# A minibinder against a Lon N-terminal domain

The binder covers a surface made of a short strand, several loops and the side of a long helix on its target, a Lon N-terminal domain-containing protein from Bacteroidota.

Target sequence: MPKFIPIFPLKLAVFPLQTLNLHVFEPRYRQLMNECFETGKTFAIPPVLGDRLNGYATEMRLTEISKTYESGEMDVRTKGFKVLKVLEVIQEVPDKLYSAAIVEEESFMPLDAIELNPQLYELIMKLHKFLGTDFDPYKKFENPLSYDLITYCALSLTDQCHLLEILSERQRQLTLIQHLIKIIPTIEDSMQLREKIKMNGHFRNEIPPDKFNFNR

Starting binder, 65 residues: MRLTEEQQLEVEAQELMAAFVELMQEFVEKSQSSGGDDPVAIEEIDKMLDEMEEMFDEVKKLLKK

The predicted pose of the binder on its target:
Amino acid sequence: MPKFIPIFPLKLAVFPLQTLNLHVFEPRYRQLMNECFETGKTFAIPPVLGDRLNGYATEMRLTEISKTYESGEMDVRTKGFKVLKVLEVIQEVPDKLYSAAIVEEESFMPLDAIELNPQLYELIMKLHKFLGTDFDPYKKFENPLSYDLITYCALSLTDQCHLLEILSERQRQLTLIQHLIKIIPTIEDSMQLREKIKMNGHFRNEIPPDKFNFNR
Amino acid sequence: MRLTEEQQLEVEAQELMAAFVELMQEFVEKSQSSGGDDPVAIEEIDKMLDEMEEMFDEVKKLLKK
Repeated sequence: MPKFIPIFPLKLAVFPLQTLNLHVFEPRYRQLMNECFETGKTFAIPPVLGDRLNGYATEMRLTEISKTYESGEMDVRTKGFKVLKVLEVIQEVPDKLYSAAIVEEESFMPLDAIELNPQLYELIMKLHKFLGTDFDPYKKFENPLSYDLITYCALSLTDQCHLLEILSERQRQLTLIQHLIKIIPTIEDSMQLREKIKMNGHFRNEIPPDKFNFNR
Repeated sequence: MRLTEEQQLEVEAQELMAAFVELMQEFVEKSQSSGGDDPVAIEEIDKMLDEMEEMFDEVKKLLKK
């Protein structure tokens, strides 16, 4: 059933189960946070893509106002818990400073995968080995699934927004696999070309080899 | 509004990783199309390599924090 919900548009995607901690200084969003605190109501974060709002948003709960400054600014902790389909944006709400939307709750889908696909794990490890980073899903998360790993896959905001539309955990993991399979050959090709260029001395004669290394 | 410093760094790192992959794709395409003998293309490819090095260093810096 459609419902009315306040919105807090942001140029990032937030997914279910993710925490978002904010410093809030705008009067409209201070009003919203205070109302959420007093009533227990929720709000939605639709990602901003260029000059438009994404058609899917994440419903957020205010979990804590951790600090209120004398200015009226505040530090808040929020958490996402479900995906909403945006049906209509209401830019002006009577007696409110914030905008709202008419949304439809996506049906709850039972978790259809309970563990990280081994292929997705290996692809993520390969990406981060190339980046020279120390990321391992099992060191950071007890039972990592797609929502934990989306921000580690080198996805554009647009691609992250596409993942909001996917309710199946299994399908989200397959989508991440398909993305990584596509970009990793590009990384490998760039390493080979850079090595060829370095050996011929055409482009990078002044850069030490150990400083510019994509394949580690 | 502003994100916490930690979350801002995470967002910046992801955005930079995505941009870095895009630049690597441009680098591969430009390098393969040029043939390697054109002085103008060689200079453009050198600039792409400098950008990729800078992005690579920045990604490593952001992810270490």

The binder's N-terminal tail runs along target N21 and H23, while its two helices lie across target L131 and the helix spanning I183 to K198. All structures and effects come from computed predictions, not measurements. Each variant is built on and compared with the reference, the best design so far. Substitutions always refer to the binder.

## The interface rim and the helix faces

Problem. Binder P39, in helix 2, has no steady contact with the target. Determine whether predicted binding rises after P39E.

Solution. No, it stays about flat, and the reference stands. E39 forms a salt bridge with target R204, but the pose shifts and other contacts come and go. An exposed ion pair may add little in competition with water.

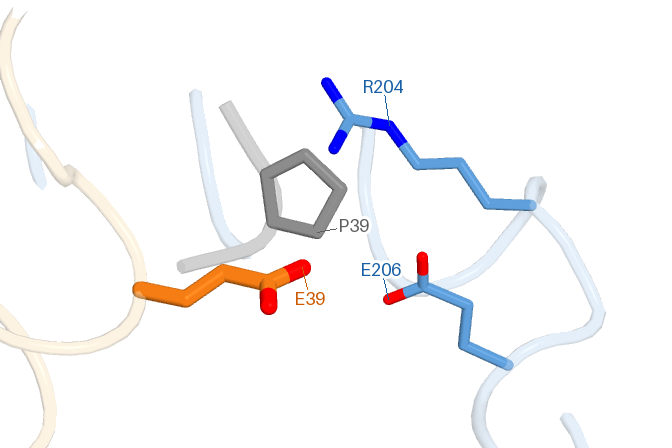
P39E near target R204 and E206, with the old binder laid onto the new pose; close-ups show the old side chain gray, the new one orange and target residues blue. These views use one predicted model apiece and draw its polar contacts as dashes; some don't hold up in repeat predictions, and the text doesn't count them.

Problem. Binder T4 rests on target N21 and pairs with its backbone, while K60 in helix 2 grazes target L131 and G132. What is the likely effect of T4S with K60Q?

Solution. Likely a gain in binding, and both are carried forward. S4 keeps the backbone pairing, and Q60 settles against target G132, hydrogen bonding to its backbone. An amide suits exposed backbone, though the credit cannot be divided between the substitutions.

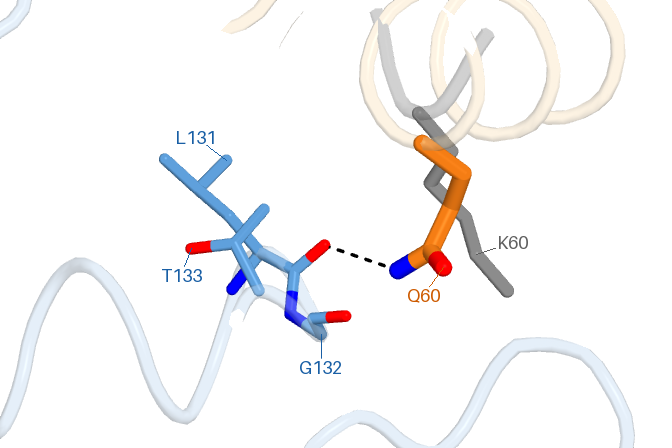
K60Q beside target L131, G132 and T133.

Problem. Binder V21, in helix 1, sits against target I183. Does the V21K variant hold the target more tightly?

Solution. Seemingly not; its predicted grip loosens sharply, and it is dropped. The variant has no reliable placement on the target, probably because a charged side chain fits poorly against a hydrophobic patch.

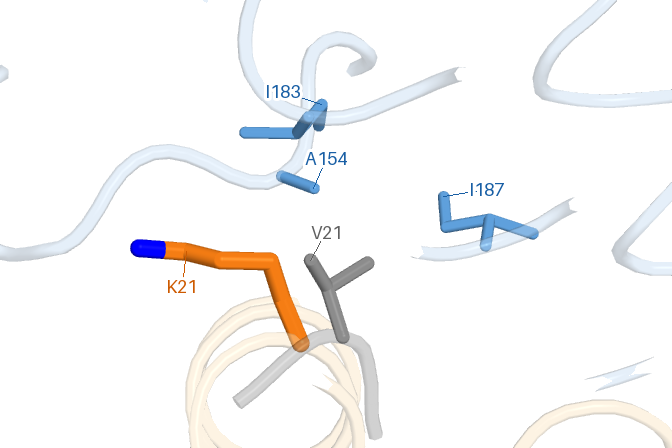
V21K with target A154, I183 and I187.

## The tail and its partners on the helices

Problem. Binder R2 pairs with the backbone of target H23, makes a further hydrogen bond to it, and lies against H23 and F25. Binder F20, in helix 1, touches target L131 and F214. Is R2K with F20Y bad news for binding?

Solution. No, the prediction is neutral, and neither is kept. K2 retains only the backbone pairing. Y20 still touches target L131 and adds a hydrogen bond to R194, so a loss and a gain may cancel.

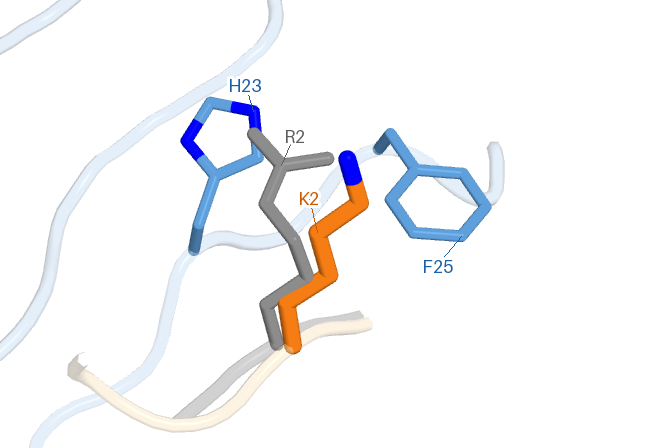
R2K beside target H23 and F25.

Problem. Binder R2 lies along target H23 and F25, and Q60 bonds to the backbone of target G132. In deciding what to keep, should we expect R2S with Q60I to bind worse than the reference?

Solution. Yes, it is predicted to bind far worse, with no dependable pose, and is discarded. Serine lacks arginine's reach, and isoleucine's side chain cannot hydrogen bond. Either could be responsible.

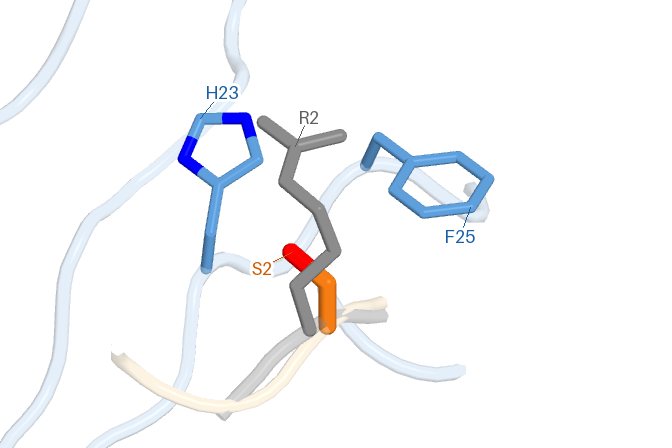
R2S beside target H23 and F25.

Problem. Binder Q7, early in helix 1, hydrogen bonds to the backbone of target T19 and N21 and touches L20. Determine whether predicted binding rises after Q7N.

Solution. Yes, it rises, and this becomes the reference. N7 has the same partners, so the contacts do not explain the gain. Perhaps the shorter amide gives up less flexibility on binding.

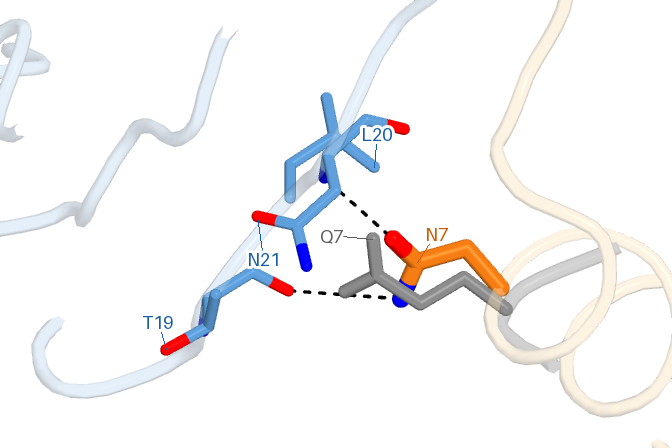
Q7N beside target T19, L20 and N21.

Problem. Binder M1 nestles against target F8 and L10, with a backbone hydrogen bond to E26. Binder F20 touches target L131. What is the likely effect of M1K with F20W?

Solution. Likely a large loss in binding, so the reference stands. The pose shifts, and K1 leaves its site, only brushing target H23 and F25. W20 extends its contacts to target I187 and M191. Lysine probably suits the nonpolar site badly, but tryptophan's bulk could also displace the binder.

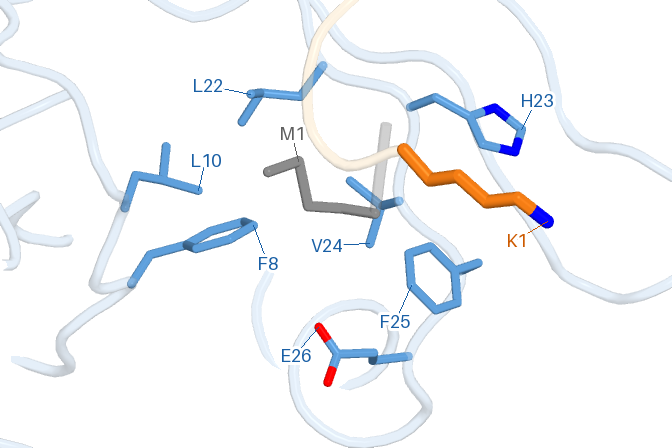
M1K with target F8, L10 and L22 through E26.

Problem. Binder E53, in helix 2, forms salt bridges with target R194 and K198. Does the E53Q variant hold on more tightly?

Solution. Seemingly not; its predicted grip stays similar, and E53 remains. Q53 hydrogen bonds to target R194, which suggests that a neutral polar partner can replace the charge.

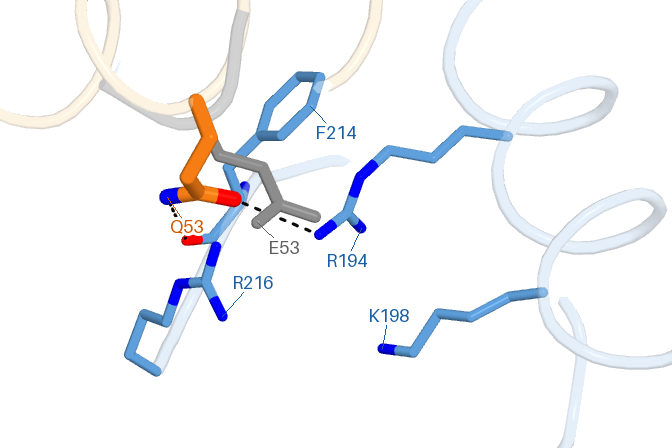
E53Q with target R194, K198, F214 and R216.

Problem. Binder M1 sits against target F8 and L10, and F56 in helix 2 against target L131. Does M1Y with F56L spell trouble for binding?

Solution. No, it is predicted to make little difference, and neither is adopted here. Both new residues keep the old partners, as similarly hydrophobic side chains might. Elsewhere, binder L3 loses target L20, and Q60 loses its bond to target G132.

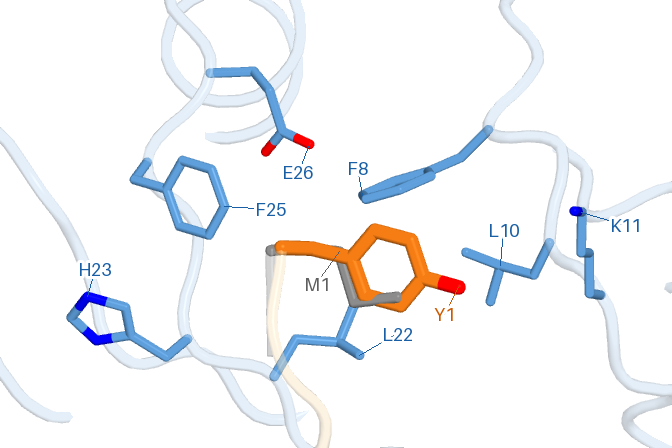
M1Y near target F8, L10 and E26.

## The long target helix and the loop at G132

Problem. Binder M24, in helix 1, contacts target I187 and S190, while L49, in helix 2, contacts target R194 and I197. Should M24S with L49V bind worse than the reference?

Solution. No, it is predicted to bind better, and both are carried forward. S24 only skims target T186 and S190, and V49 keeps leucine's partners. Binder V21 now reaches target I187, M52 reaches R194, and F56 reaches G132. Smaller side chains may let the helices seat more closely, though neither substitution is tested alone.

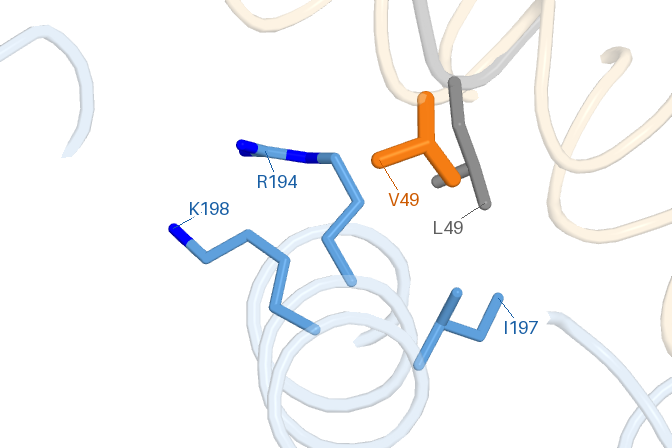
L49V beside target R194, I197 and K198.

Problem. Binder Q60 rests on target G132, and the terminal K65 has no lasting contact. Determine whether predicted binding rises after Q60L with K65L.

Solution. No, it falls, and both are dropped. L60 touches target G132 and T133, L65 touches nothing steadily, and binder F56 loses target G132. This loop may prefer a polar neighbor, although an exposed leucine at position 65 could also contribute.

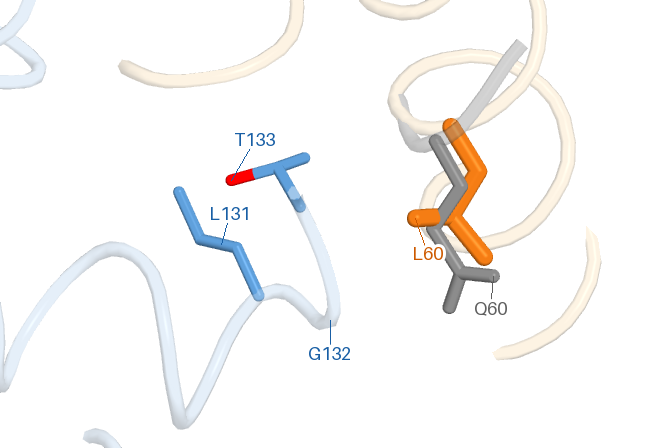
Q60L beside target L131, G132 and T133.

Problem. Binder I42, in helix 2, lies against target F203. What is the likely effect of I42M?

Solution. Likely no real change in binding, so I42 stays. M42 merely brushes target R204, suggesting that the F203 contact contributes little.

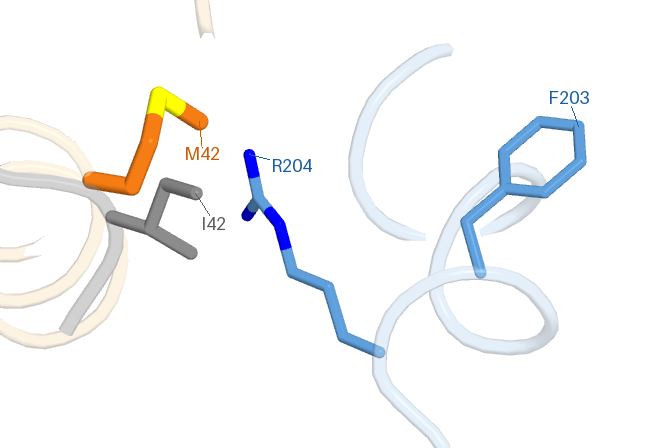
I42M near target F203 and R204.

Problem. Binder K30, in helix 1, makes no consistent target contact. Does the K30Y variant grip more tightly?

Solution. Seemingly not; predicted binding stays similar, and K30 remains. Y30 also finds no steady partner, so its ring presumably has nothing to offer here.

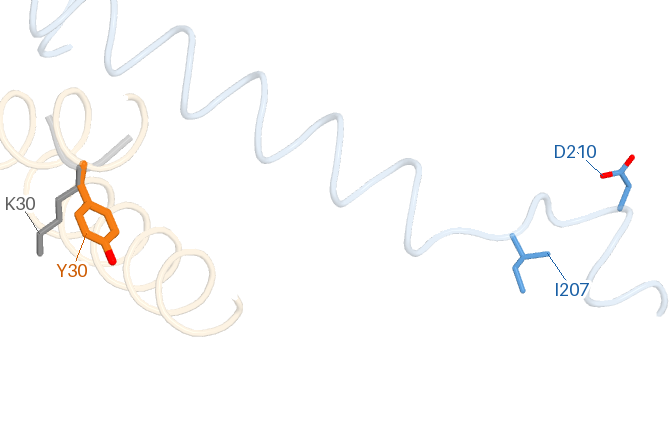
K30Y with target I207 and D210.

## The tail and the helical core

Problem. Binder R2 hydrogen bonds to and rests on target H23, while S24 skims target T186 and S190. Is R2D with S24H bad news for binding?

Solution. Yes, predicted binding suffers badly, and the variant is discarded. No trustworthy pose emerges. Aspartate shortens the side chain and reverses its charge near target E26, while histidine may crowd the target helix. Their effects cannot be separated.

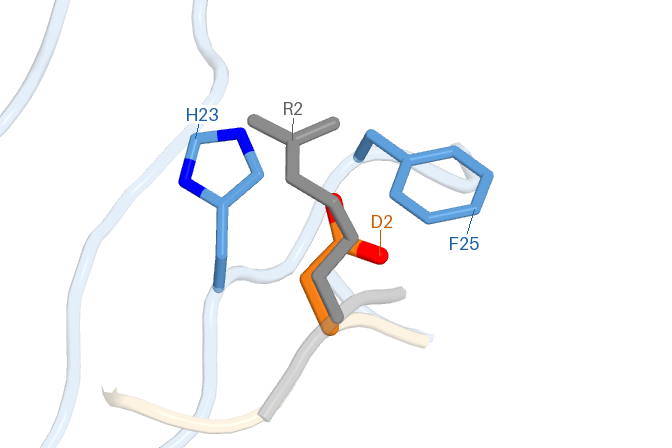
R2D beside target H23 and F25.

Problem. Binder M1 contacts target F8 and L10, and F27 in helix 1 spreads over target S190, L193, R194 and I197. Should M1Y with F27N bind worse than the reference?

Solution. Yes, it is predicted to bind worse and is set aside. Y1 keeps methionine's contacts, but N27 only grazes target S190 and L193, and the pose shifts. Losing the broad aromatic face is the likelier cause, since Y1 appears earlier in a neutral pair.

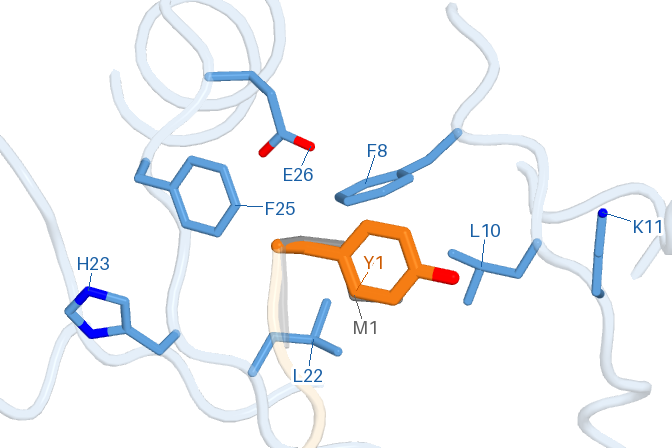
M1Y near target F8, L10 and E26.

Problem. Binder F56 lies against target L131 and G132. Determine whether predicted binding rises after F56L alone.

Solution. Yes, it rises, giving a new reference. L56 touches only target L131, so extra contact is not the explanation; leucine may simply fit more comfortably. Its earlier neutral result could reflect the accompanying M1Y or the larger residues then at binder positions 24 and 49.

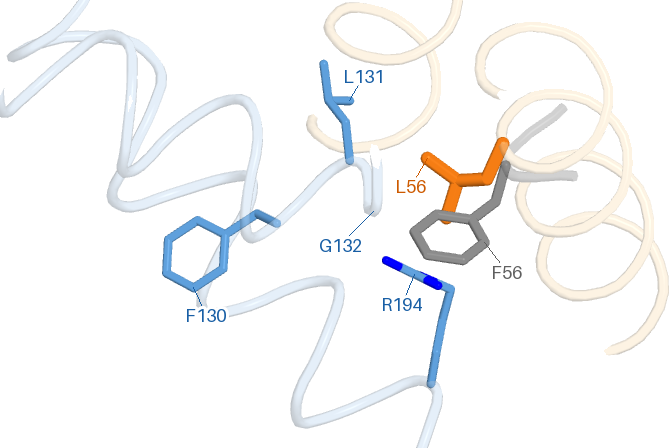
F56L with target F130, L131, G132 and R194.

## The length of helix 2

Problem. Binder I42 now has no steady contact, and E53 pairs with target R194 and K198. What is the likely effect of I42M with E53D?

Solution. Likely no real change in binding, and neither is kept. M42 stays clear of the target, and D53 preserves the salt bridges. The flexible basic side chains can probably accommodate a shorter acid.

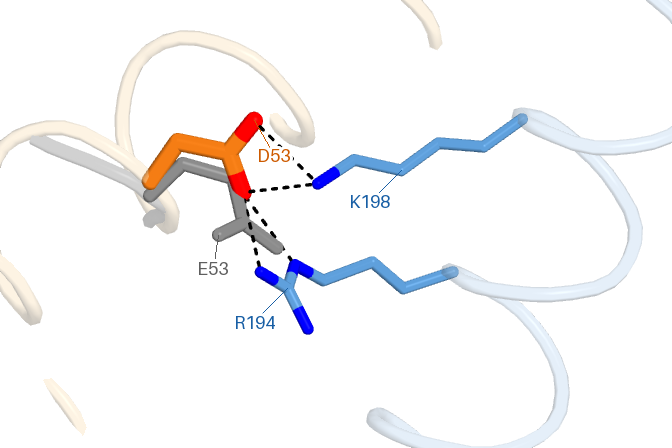
E53D beside target R194 and K198.

Problem. Binder D46 just brushes target I197, while L63 rests on target T133 and Y152. Does D46E with L63M hold on more tightly?

Solution. Seemingly not; the predicted grip is similar, and the reference stands. E46 touches target H202 and bonds to the backbone of F203, and M63 adds target H128 and F135. Binder N7, however, loses its bond to target T19. The added contacts may be too peripheral to matter.

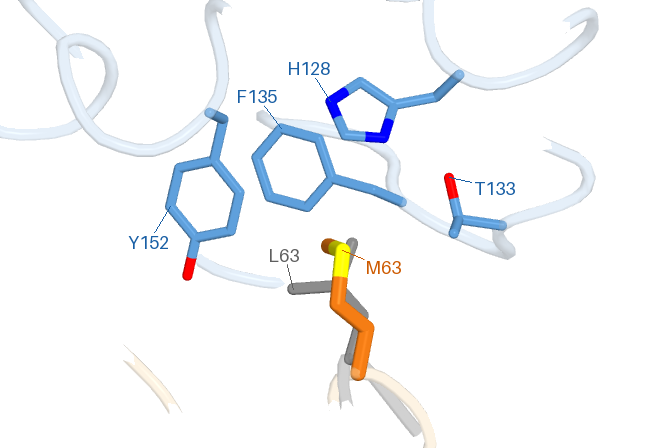
L63M with target H128, T133, F135 and Y152.

## What the target wants from a binder

The best design carries T4S, Q7N, M24S, L49V, F56L and K60Q. It has a confidently modelled interface and is predicted to bind far better than the start.

Final binder: MRLSEENQLEVEAQELMAAFVELSQEFVEKSQSSGGDDPVAIEEIDKMVDEMEEMLDEVQKLLKK

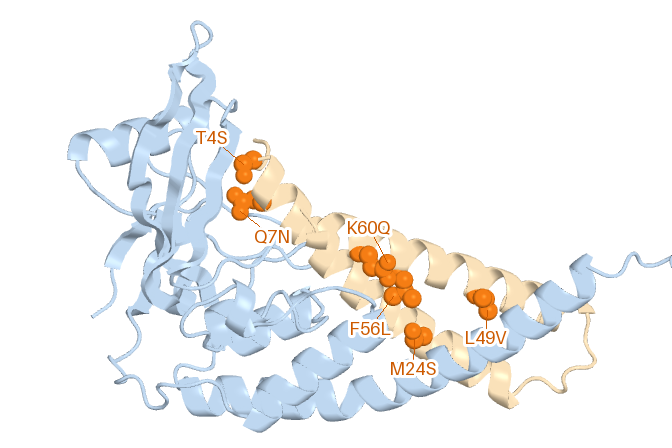
The whole final complex, with the target pale blue, the binder pale orange and side chains that differ from the start as orange spheres.

The predictions favor a tail that pairs with the backbone of target N21 and H23, with a largely nonpolar residue at binder position 1, a long basic one at 2 and asparagine at 7. On the helices, they favor hydrophobic side chains: V21 against target I183 and I187, F27 across target L193 and I197, and F20 and L56 on target L131. Smaller residues at binder positions 24 and 49 do well together. Glutamine suits position 60, beside the target's G132 loop, and an acid or amide suits 53, facing target R194.

The predictions argue most clearly against lysine at binder position 21. From paired substitutions, they also caution against lysine at 1, short residues at 2, a small polar residue at 27 and aliphatic ones at 60. Extra contacts at the rim bring no predicted benefit in these variants.